The starting design was a 63-residue minibinder that lay against a lipocalin-like protein from Flavobacteriaceae, meeting it with two short strands followed by three helices.

Target sequence: MSCNSNRKLEGTWIGAYSYSENVDSSMSLPLRTLVTFENDKYFAKNFKYDYRSERDYEKGTYKFKWNKIFHNSDNEFAYEVAIINTDSLVLKGNDGSNNAVLKKLNDSLKNQSKNVKLVGKRFLSKSVKNTDLNKVAYDTLSFVNDSILIKKSDKTRNPGTRWERFKQNGFDIIFMEMEIPLIIRNKDKNKIYLTGFHKKRYEIELTELK

Starting binder sequence: SVQEHGGIRLPDPNSPEAVYIYLFHLYFQQDFELLDKAIEKYKDDPLQKDVVEEILKFAEENK

Predicted structure:
Amino acid sequence: MSCNSNRKLEGTWIGAYSYSENVDSSMSLPLRTLVTFENDKYFAKNFKYDYRSERDYEKGTYKFKWNKIFHNSDNEFAYEVAIINTDSLVLKGNDGSNNAVLKKLNDSLKNQSKNVKLVGKRFLSKSVKNTDLNKVAYDTLSFVNDSILIKKSDKTRNPGTRWERFKQNGFDIIFMEMEIPLIIRNKDKNKIYLTGFHKKRYEIELTELK
Amino acid sequence: SVQEHGGIRLPDPNSPEAVYIYLFHLYFQQDFELLDKAIEKYKDDPLQKDVVEEILKFAEENK
């Protein structure tokens, strides 16, 4: 056998959305998590301002067998894997009530934010049209410090003003309240691109304001 | 009401915290058709009424 079950999970997976089969199926929440499986180890990072939790990560060892993921030496059940393919992972909780959809990050997205500085800067935010028409319509984003983001036109406080930047395996992630996590890219010039996945892939462009 | 399962945090979908995130996410995504439907669903729910009031106030303040 040239590969084991754990190899199917290897990679870095960004949260797309969570849902429940037992409630209104239209209610899909942005899933603010980044999960890495590598060398029989897992690392699960959640947005630190979600759900009033003190600890924002978990790590250990894992085994993927019988379409289930077990954690640590005591084989604590973690998830049932409903779908796994080259780019998608669907994890099921008990009775379908707590389900997570994640997307695999392509290695081409690694190390694309070397010169990106956000803190202390303001940006014009614009949705970049692809095949998807979802857009984020902010006039400005002001990254005040390492945890405070002011959205829209003014310095007034808004719901969802917390944010966090996190790097793992060369991927550079922005977590924000109320939004899906976004991968930071700086391809050319002074423009920053943020890419995310909910039910569709979408992308926003940040242009620094003076 | 938050389930920590293998390190991923999955909220109770009927919790005020989940509904708060859902409504504001719809607003920021400009999915106003679905947002209006969701507000109609939750506006008379005693558990969710404060969240509905917050999103309506936010939307009015940012017209």

All structures and binding effects described here were computed rather than measured.

The binder's strands placed His5 and Ile8 against target Tyr79, with a Gly6–Gly7 turn between them, while Arg9 hydrogen-bonded to target Asn46 and Ser53. The first helix spanned target Met27, Leu29, Pro30 and Met178. Residues below belong to the binder unless assigned to the target.

The Leu10Phe/Ala18Leu variant was compared with the starting design, and its predicted binding was judged far worse. Leu10, in the second strand, had rested on target Asn98, while Ala18, in the first helix, grazed target Met27 and Leu29. The variant could not be placed reliably, so crowding by the larger side chains remained only a possibility.

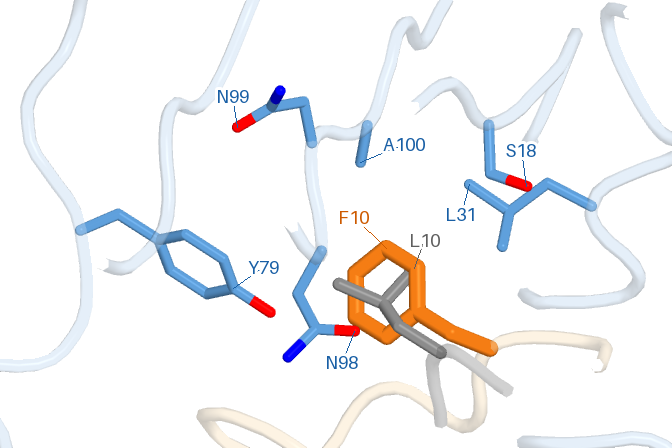
Leu10Phe beside target Tyr79, Asn98 and Ala100, with the old side chain gray, the new one orange and target residues blue. These views use one predicted model apiece and draw its polar contacts as dashes; the text follows the consensus of the predictions, so the two can differ.

Predicted binding by the Ile8Trp/Asn14Phe/Asn62Arg variant trailed far behind that of the starting design. Ile8 had fitted against target Thr33, Val35 and Tyr79, whereas both asparagines were peripheral. Tryptophan may have been too bulky for that site, but no dependable pose emerged to show it.

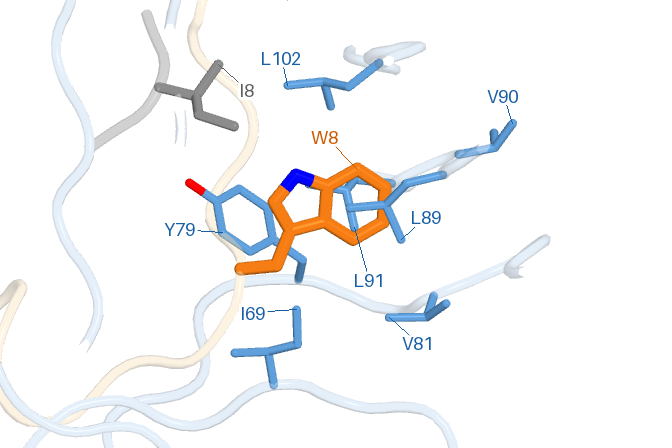
Ile8Trp, overlaid on the earlier pose, near target Tyr79, Leu91 and Leu102.

At first pass, His5Tyr/Gly7Ile seemed to hurt modelled binding. Tyr5 lay against target Arg55, giving up histidine's hydrogen bonds to target Ala78 and Tyr79. Ile7 reached target Val35, Phe37, Tyr42 and His71 but lost glycine's backbone bonds to target Asn46 and Glu58. The added packing apparently did not repay those losses.

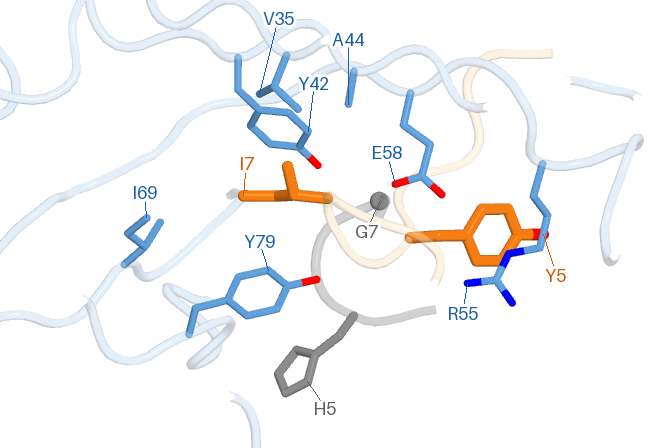
Gly7Ile and His5Tyr among target Val35, Tyr42, Arg55 and Tyr79.

Our calculations indicated that His5Met/Ile21Leu favored complex formation, and this variant became the current lead. Met5 kept the backbone hydrogen bond to target Tyr79. In the first helix, Leu21 stayed on target Leu29 and Pro30 while exchanging target Tyr51 for Arg32 and Met178. Leucine's shape may have suited this largely nonpolar patch, though neither change was tested alone.

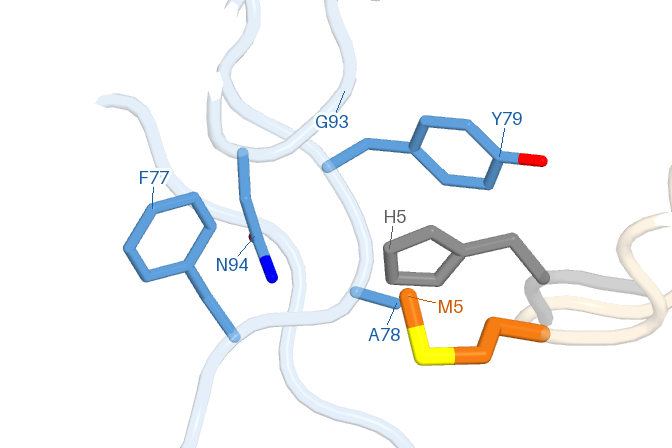
His5Met beside target Phe77, Ala78 and Tyr79.

Predicted affinity after Tyr22Phe/Gln29Arg/Phe58Ile was reduced. Phe22 kept tyrosine's contacts with target Met27 and Leu29. Arg29 turned a hydrogen bond to target Glu179 into a salt bridge and reached target Leu133 and Tyr202, while position 58, in the third helix, moved from target Pro159 to Arg157. These contacts did not explain the decline.

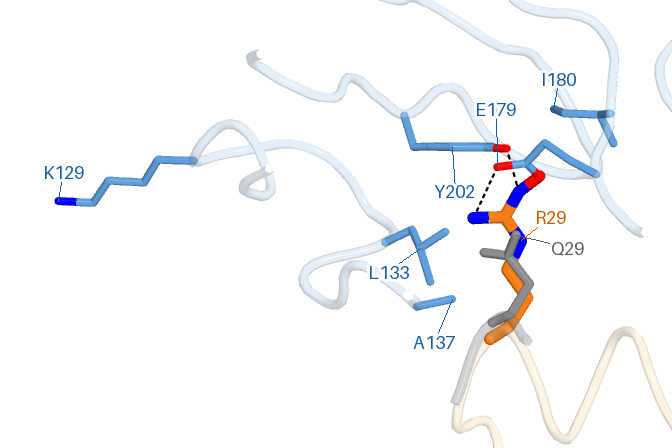
Gln29Arg near target Leu133, Glu179 and Tyr202.

The Met5Leu/Leu10Lys/Tyr22Ile variant was weighed against the current lead, and its computed binding was much worse. Lys10 gained a hydrogen bond to the backbone of target Asn98, but Leu5 lost the bond to target Tyr79, and Ile22 no longer reached target Leu29. The binder shifted, drawing Pro13 and Asn14 off target Val23, which suggested a loosened fit in several places.

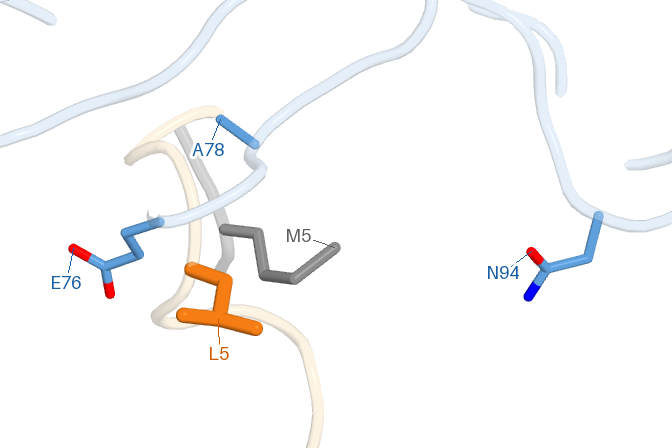
Met5Leu near target Glu76, Ala78 and Asn94.

Modelled binding by the Tyr20Arg/Leu21Ile variant resembled that of the current lead. Arg20 gave up most of tyrosine's contact with target Met178, while Ile21 still covered target Leu29, Pro30 and Met178. The ring at position 20 therefore appeared dispensable. Neither change was kept.

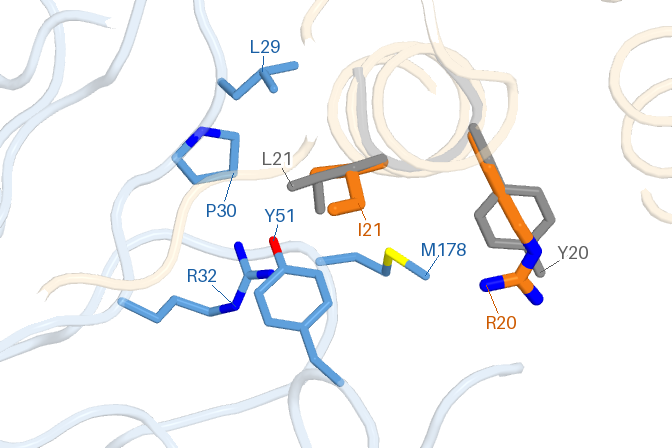
Leu21Ile and Tyr20Arg beside target Leu29, Pro30, Tyr51 and Met178.

On a quick look, Val19Arg/Leu21Ile seemed neutral for predicted binding. The longer Arg19 settled against target Met27, which valine had only brushed, while Ile21 held target Pro30 and Met178 but lost target Leu29 and Arg32. The effects may have been small or offsetting, and the current lead stood.

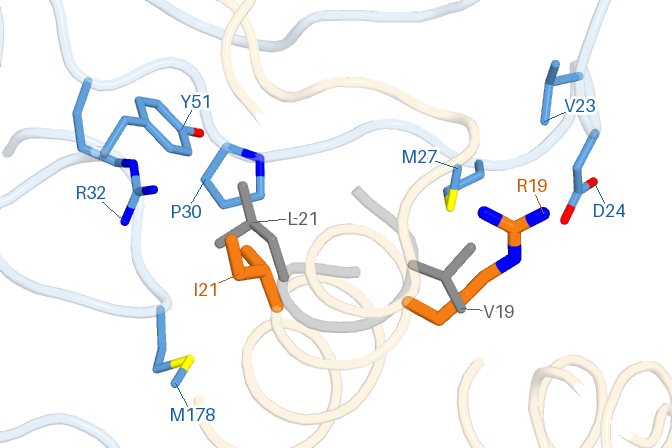
Leu21Ile and Val19Arg near target Met27, Pro30 and Met178.

Our calculations indicated that Pro11Leu/Pro13Gly was neutral toward complex formation. Leu11, in the second strand, retained target Tyr51 but lost contact with target Leu29 and Asn98. In the following loop, Gly13 only skimmed target Ser20 and Val23, where proline had rested. Neither proline seemed essential, although both remained in the current lead.

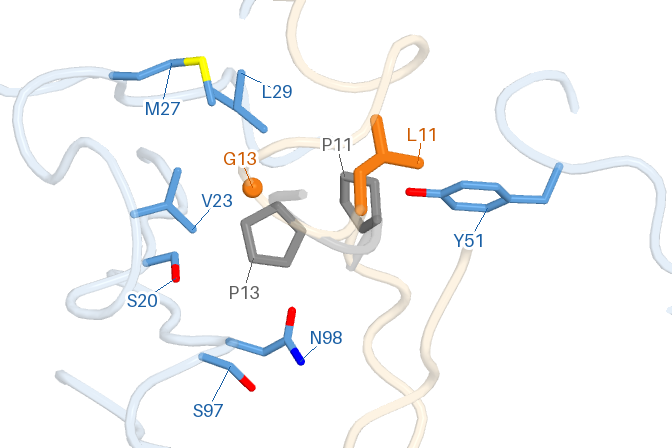
Pro13Gly and Pro11Leu beside target Ser20, Val23, Leu29 and Tyr51.

Expected affinity after Gly6Asn/Glu17Arg was reduced. Asn6 pressed against target Tyr42 and His71, which glycine had hardly met. Arg17 brought a previously idle helix position to target Tyr51 and the backbone of target Asp50. Meanwhile, Pro11 left target Tyr51 and Arg9 came near target Arg55, so displaced packing and charge repulsion may have outweighed the gains.

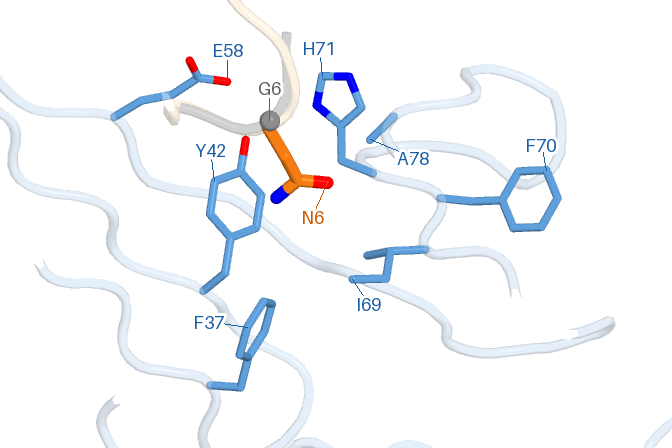
Gly6Asn among target Phe37, Tyr42 and His71.

The Phe28Tyr/Gln30Asp variant was assessed against the current lead, and its predicted binding was judged better. At the end of the first helix, Tyr28 kept a ring on target Met178 and added hydrogen bonds to target Asp154 and Arg157, plus one from its backbone to target Lys129. Position 30 left target Asp139 for Lys129 and Asn130, and Gln29 paired its backbone with that of target Asn130. This polar network plausibly secured the helix end, and both changes were carried forward.

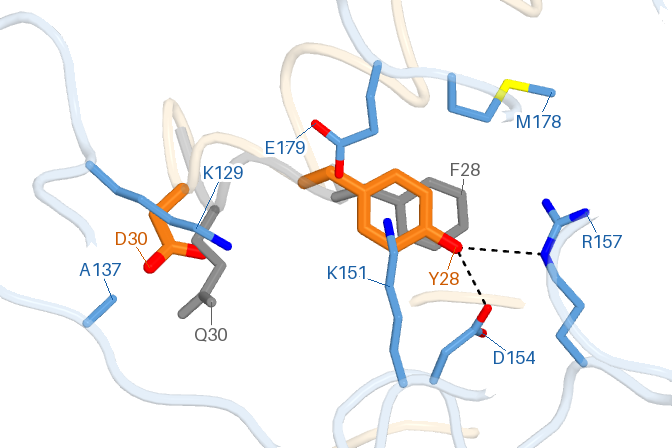
Phe28Tyr and Gln30Asp near target Lys129, Asp154, Arg157 and Met178.

Computed binding by the Gly7Gln/Tyr22Ala variant fell far short of that of the current lead. Gly7 had bonded through its backbone to target Asn46, and Tyr22 had covered target Met27 and Leu29. With no trustworthy pose for the variant, a strained turn and lost ring packing were only plausible explanations.

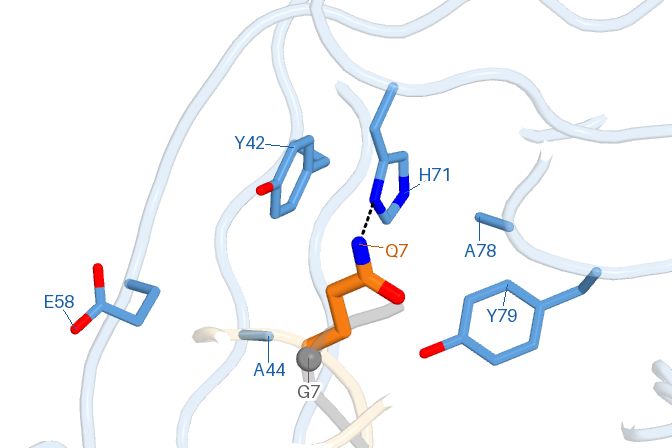
Gly7Gln near target Tyr42, Glu58 and Tyr79.

At first pass, Tyr22Trp/His25Trp/Leu34Tyr seemed to help predicted binding. Trp22 added target Ser28 to its Met27 and Leu29 contacts. Trp25 kept target Pro30 and His198, leaving target Met178 for Glu179, Ile180 and Tyr202. In the second helix, Tyr34 hydrogen-bonded to target Asp132, where leucine had made no lasting contact. The broader rings probably covered the surface more fully, and all three entered the current lead together.

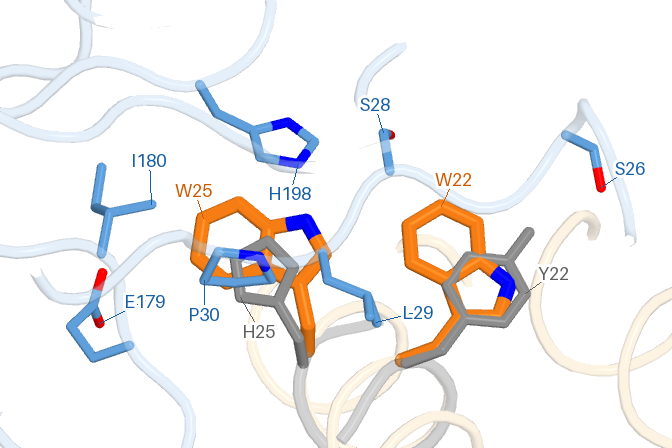
His25Trp and Tyr22Trp against target Ser28, Leu29, Pro30, Ile180 and His198.

Our calculations indicated that Gly6Ile/Glu61Tyr left complex formation about as favorable as before. Ile6 nestled among target Phe37, Tyr42, Ile69 and Tyr79, and Tyr61, in the third helix, leaned more fully on target Thr156. Positions 5 and 6 both lost backbone bonds to target Tyr79, perhaps cancelling the gain. The changes were not retained.

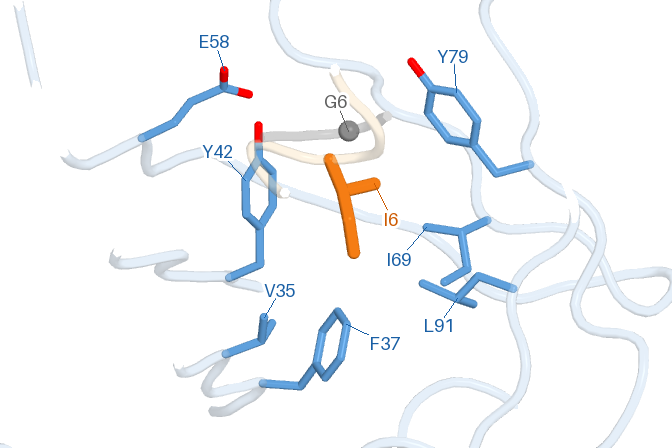
Gly6Ile among target Phe37, Tyr42, Ile69 and Tyr79.

Predicted affinity after Gly6Phe/Trp25Tyr was sharply reduced. Phe6 reached target Phe37, Tyr42 and His71, but the binder moved, and its strands lost contacts with target Val35, Tyr51 and Asn98. The smaller Tyr25 no longer met target Glu179 or Tyr202. Excess bulk in the turn and thinner helix packing may both have contributed.

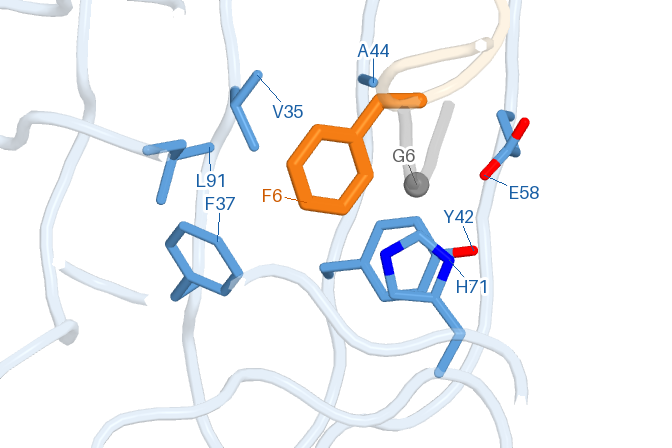
Gly6Phe beside target Phe37, Tyr42 and His71.

The Pro13Gly/Tyr28Phe/Asp30Gln variant was compared with the current lead, and its modelled binding was judged far worse. Phe28 still touched target Met178 but lacked the hydroxyl to bond with target Asp154, and the backbone bonds to target Lys129 and Asn130 disappeared. Gly13 again loosened contact with target Ser20 and Val23. Since Pro13Gly had been tolerated in an earlier pair, the two reversions were the likelier cause.

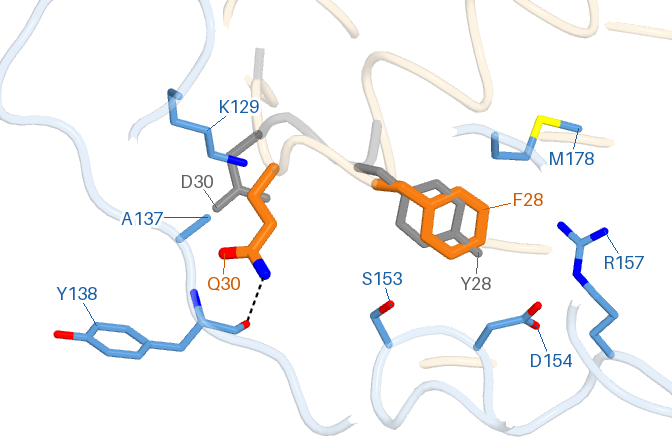
Tyr28Phe and Asp30Gln near target Lys129, Asp154 and Met178.

The best design overall carried His5Met, Ile21Leu, Tyr22Trp, His25Trp, Phe28Tyr, Gln30Asp and Leu34Tyr. Its interface was modelled with confidence, and it was predicted to bind far better than the starting design.

Final binder sequence: SVQEMGGIRLPDPNSPEAVYLWLFWLYYQDDFEYLDKAIEKYKDDPLQKDVVEEILKFAEENK

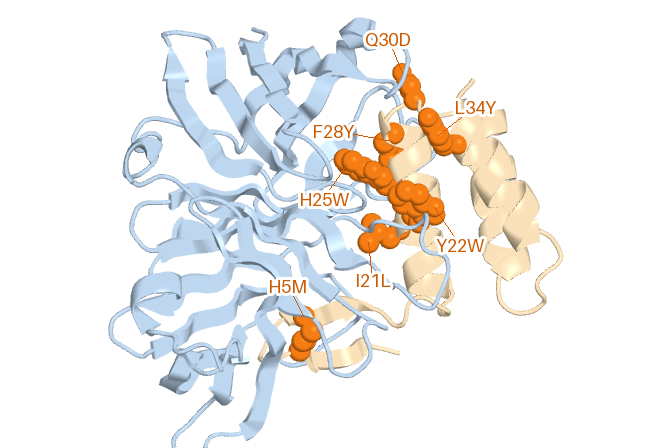
The whole final complex, with the target pale blue, the binder pale orange and side chains that differ from the start as orange spheres.

For this target, the predictions favored a binder anchored by both its strands and its first helix. On the strand side, that meant nonpolar Met5 and Ile8 around target Tyr79, Leu10 on target Asn98, and backbone bonds from Gly7 and Arg9 to target Asn46. Along the helix, they favored an aliphatic residue at 21 and large aromatics at 22 and 25, covering target Met27 through Pro30 and reaching target Ile180 and His198. At and beyond its end, they favored hydrogen bonding: Tyr28 to target Asp154, the Gln29 and Asp30 backbones to target Asn130, and Tyr34 to target Asp132. Positions 11, 13, 19, 20 and 61 appeared more forgiving.

The predictions argued against replacing Gly7, enlarging positions 8 or 10, shrinking the rings at 22 or 25, or undoing the Tyr28–Asp30 pair. Position 6 accepted isoleucine, whereas variants with asparagine or phenylalanine there fared worse. Because every variant combined changes, these single-position preferences remained inferences, but extra packing in the turn never improved predicted binding when existing strand contacts were lost with it.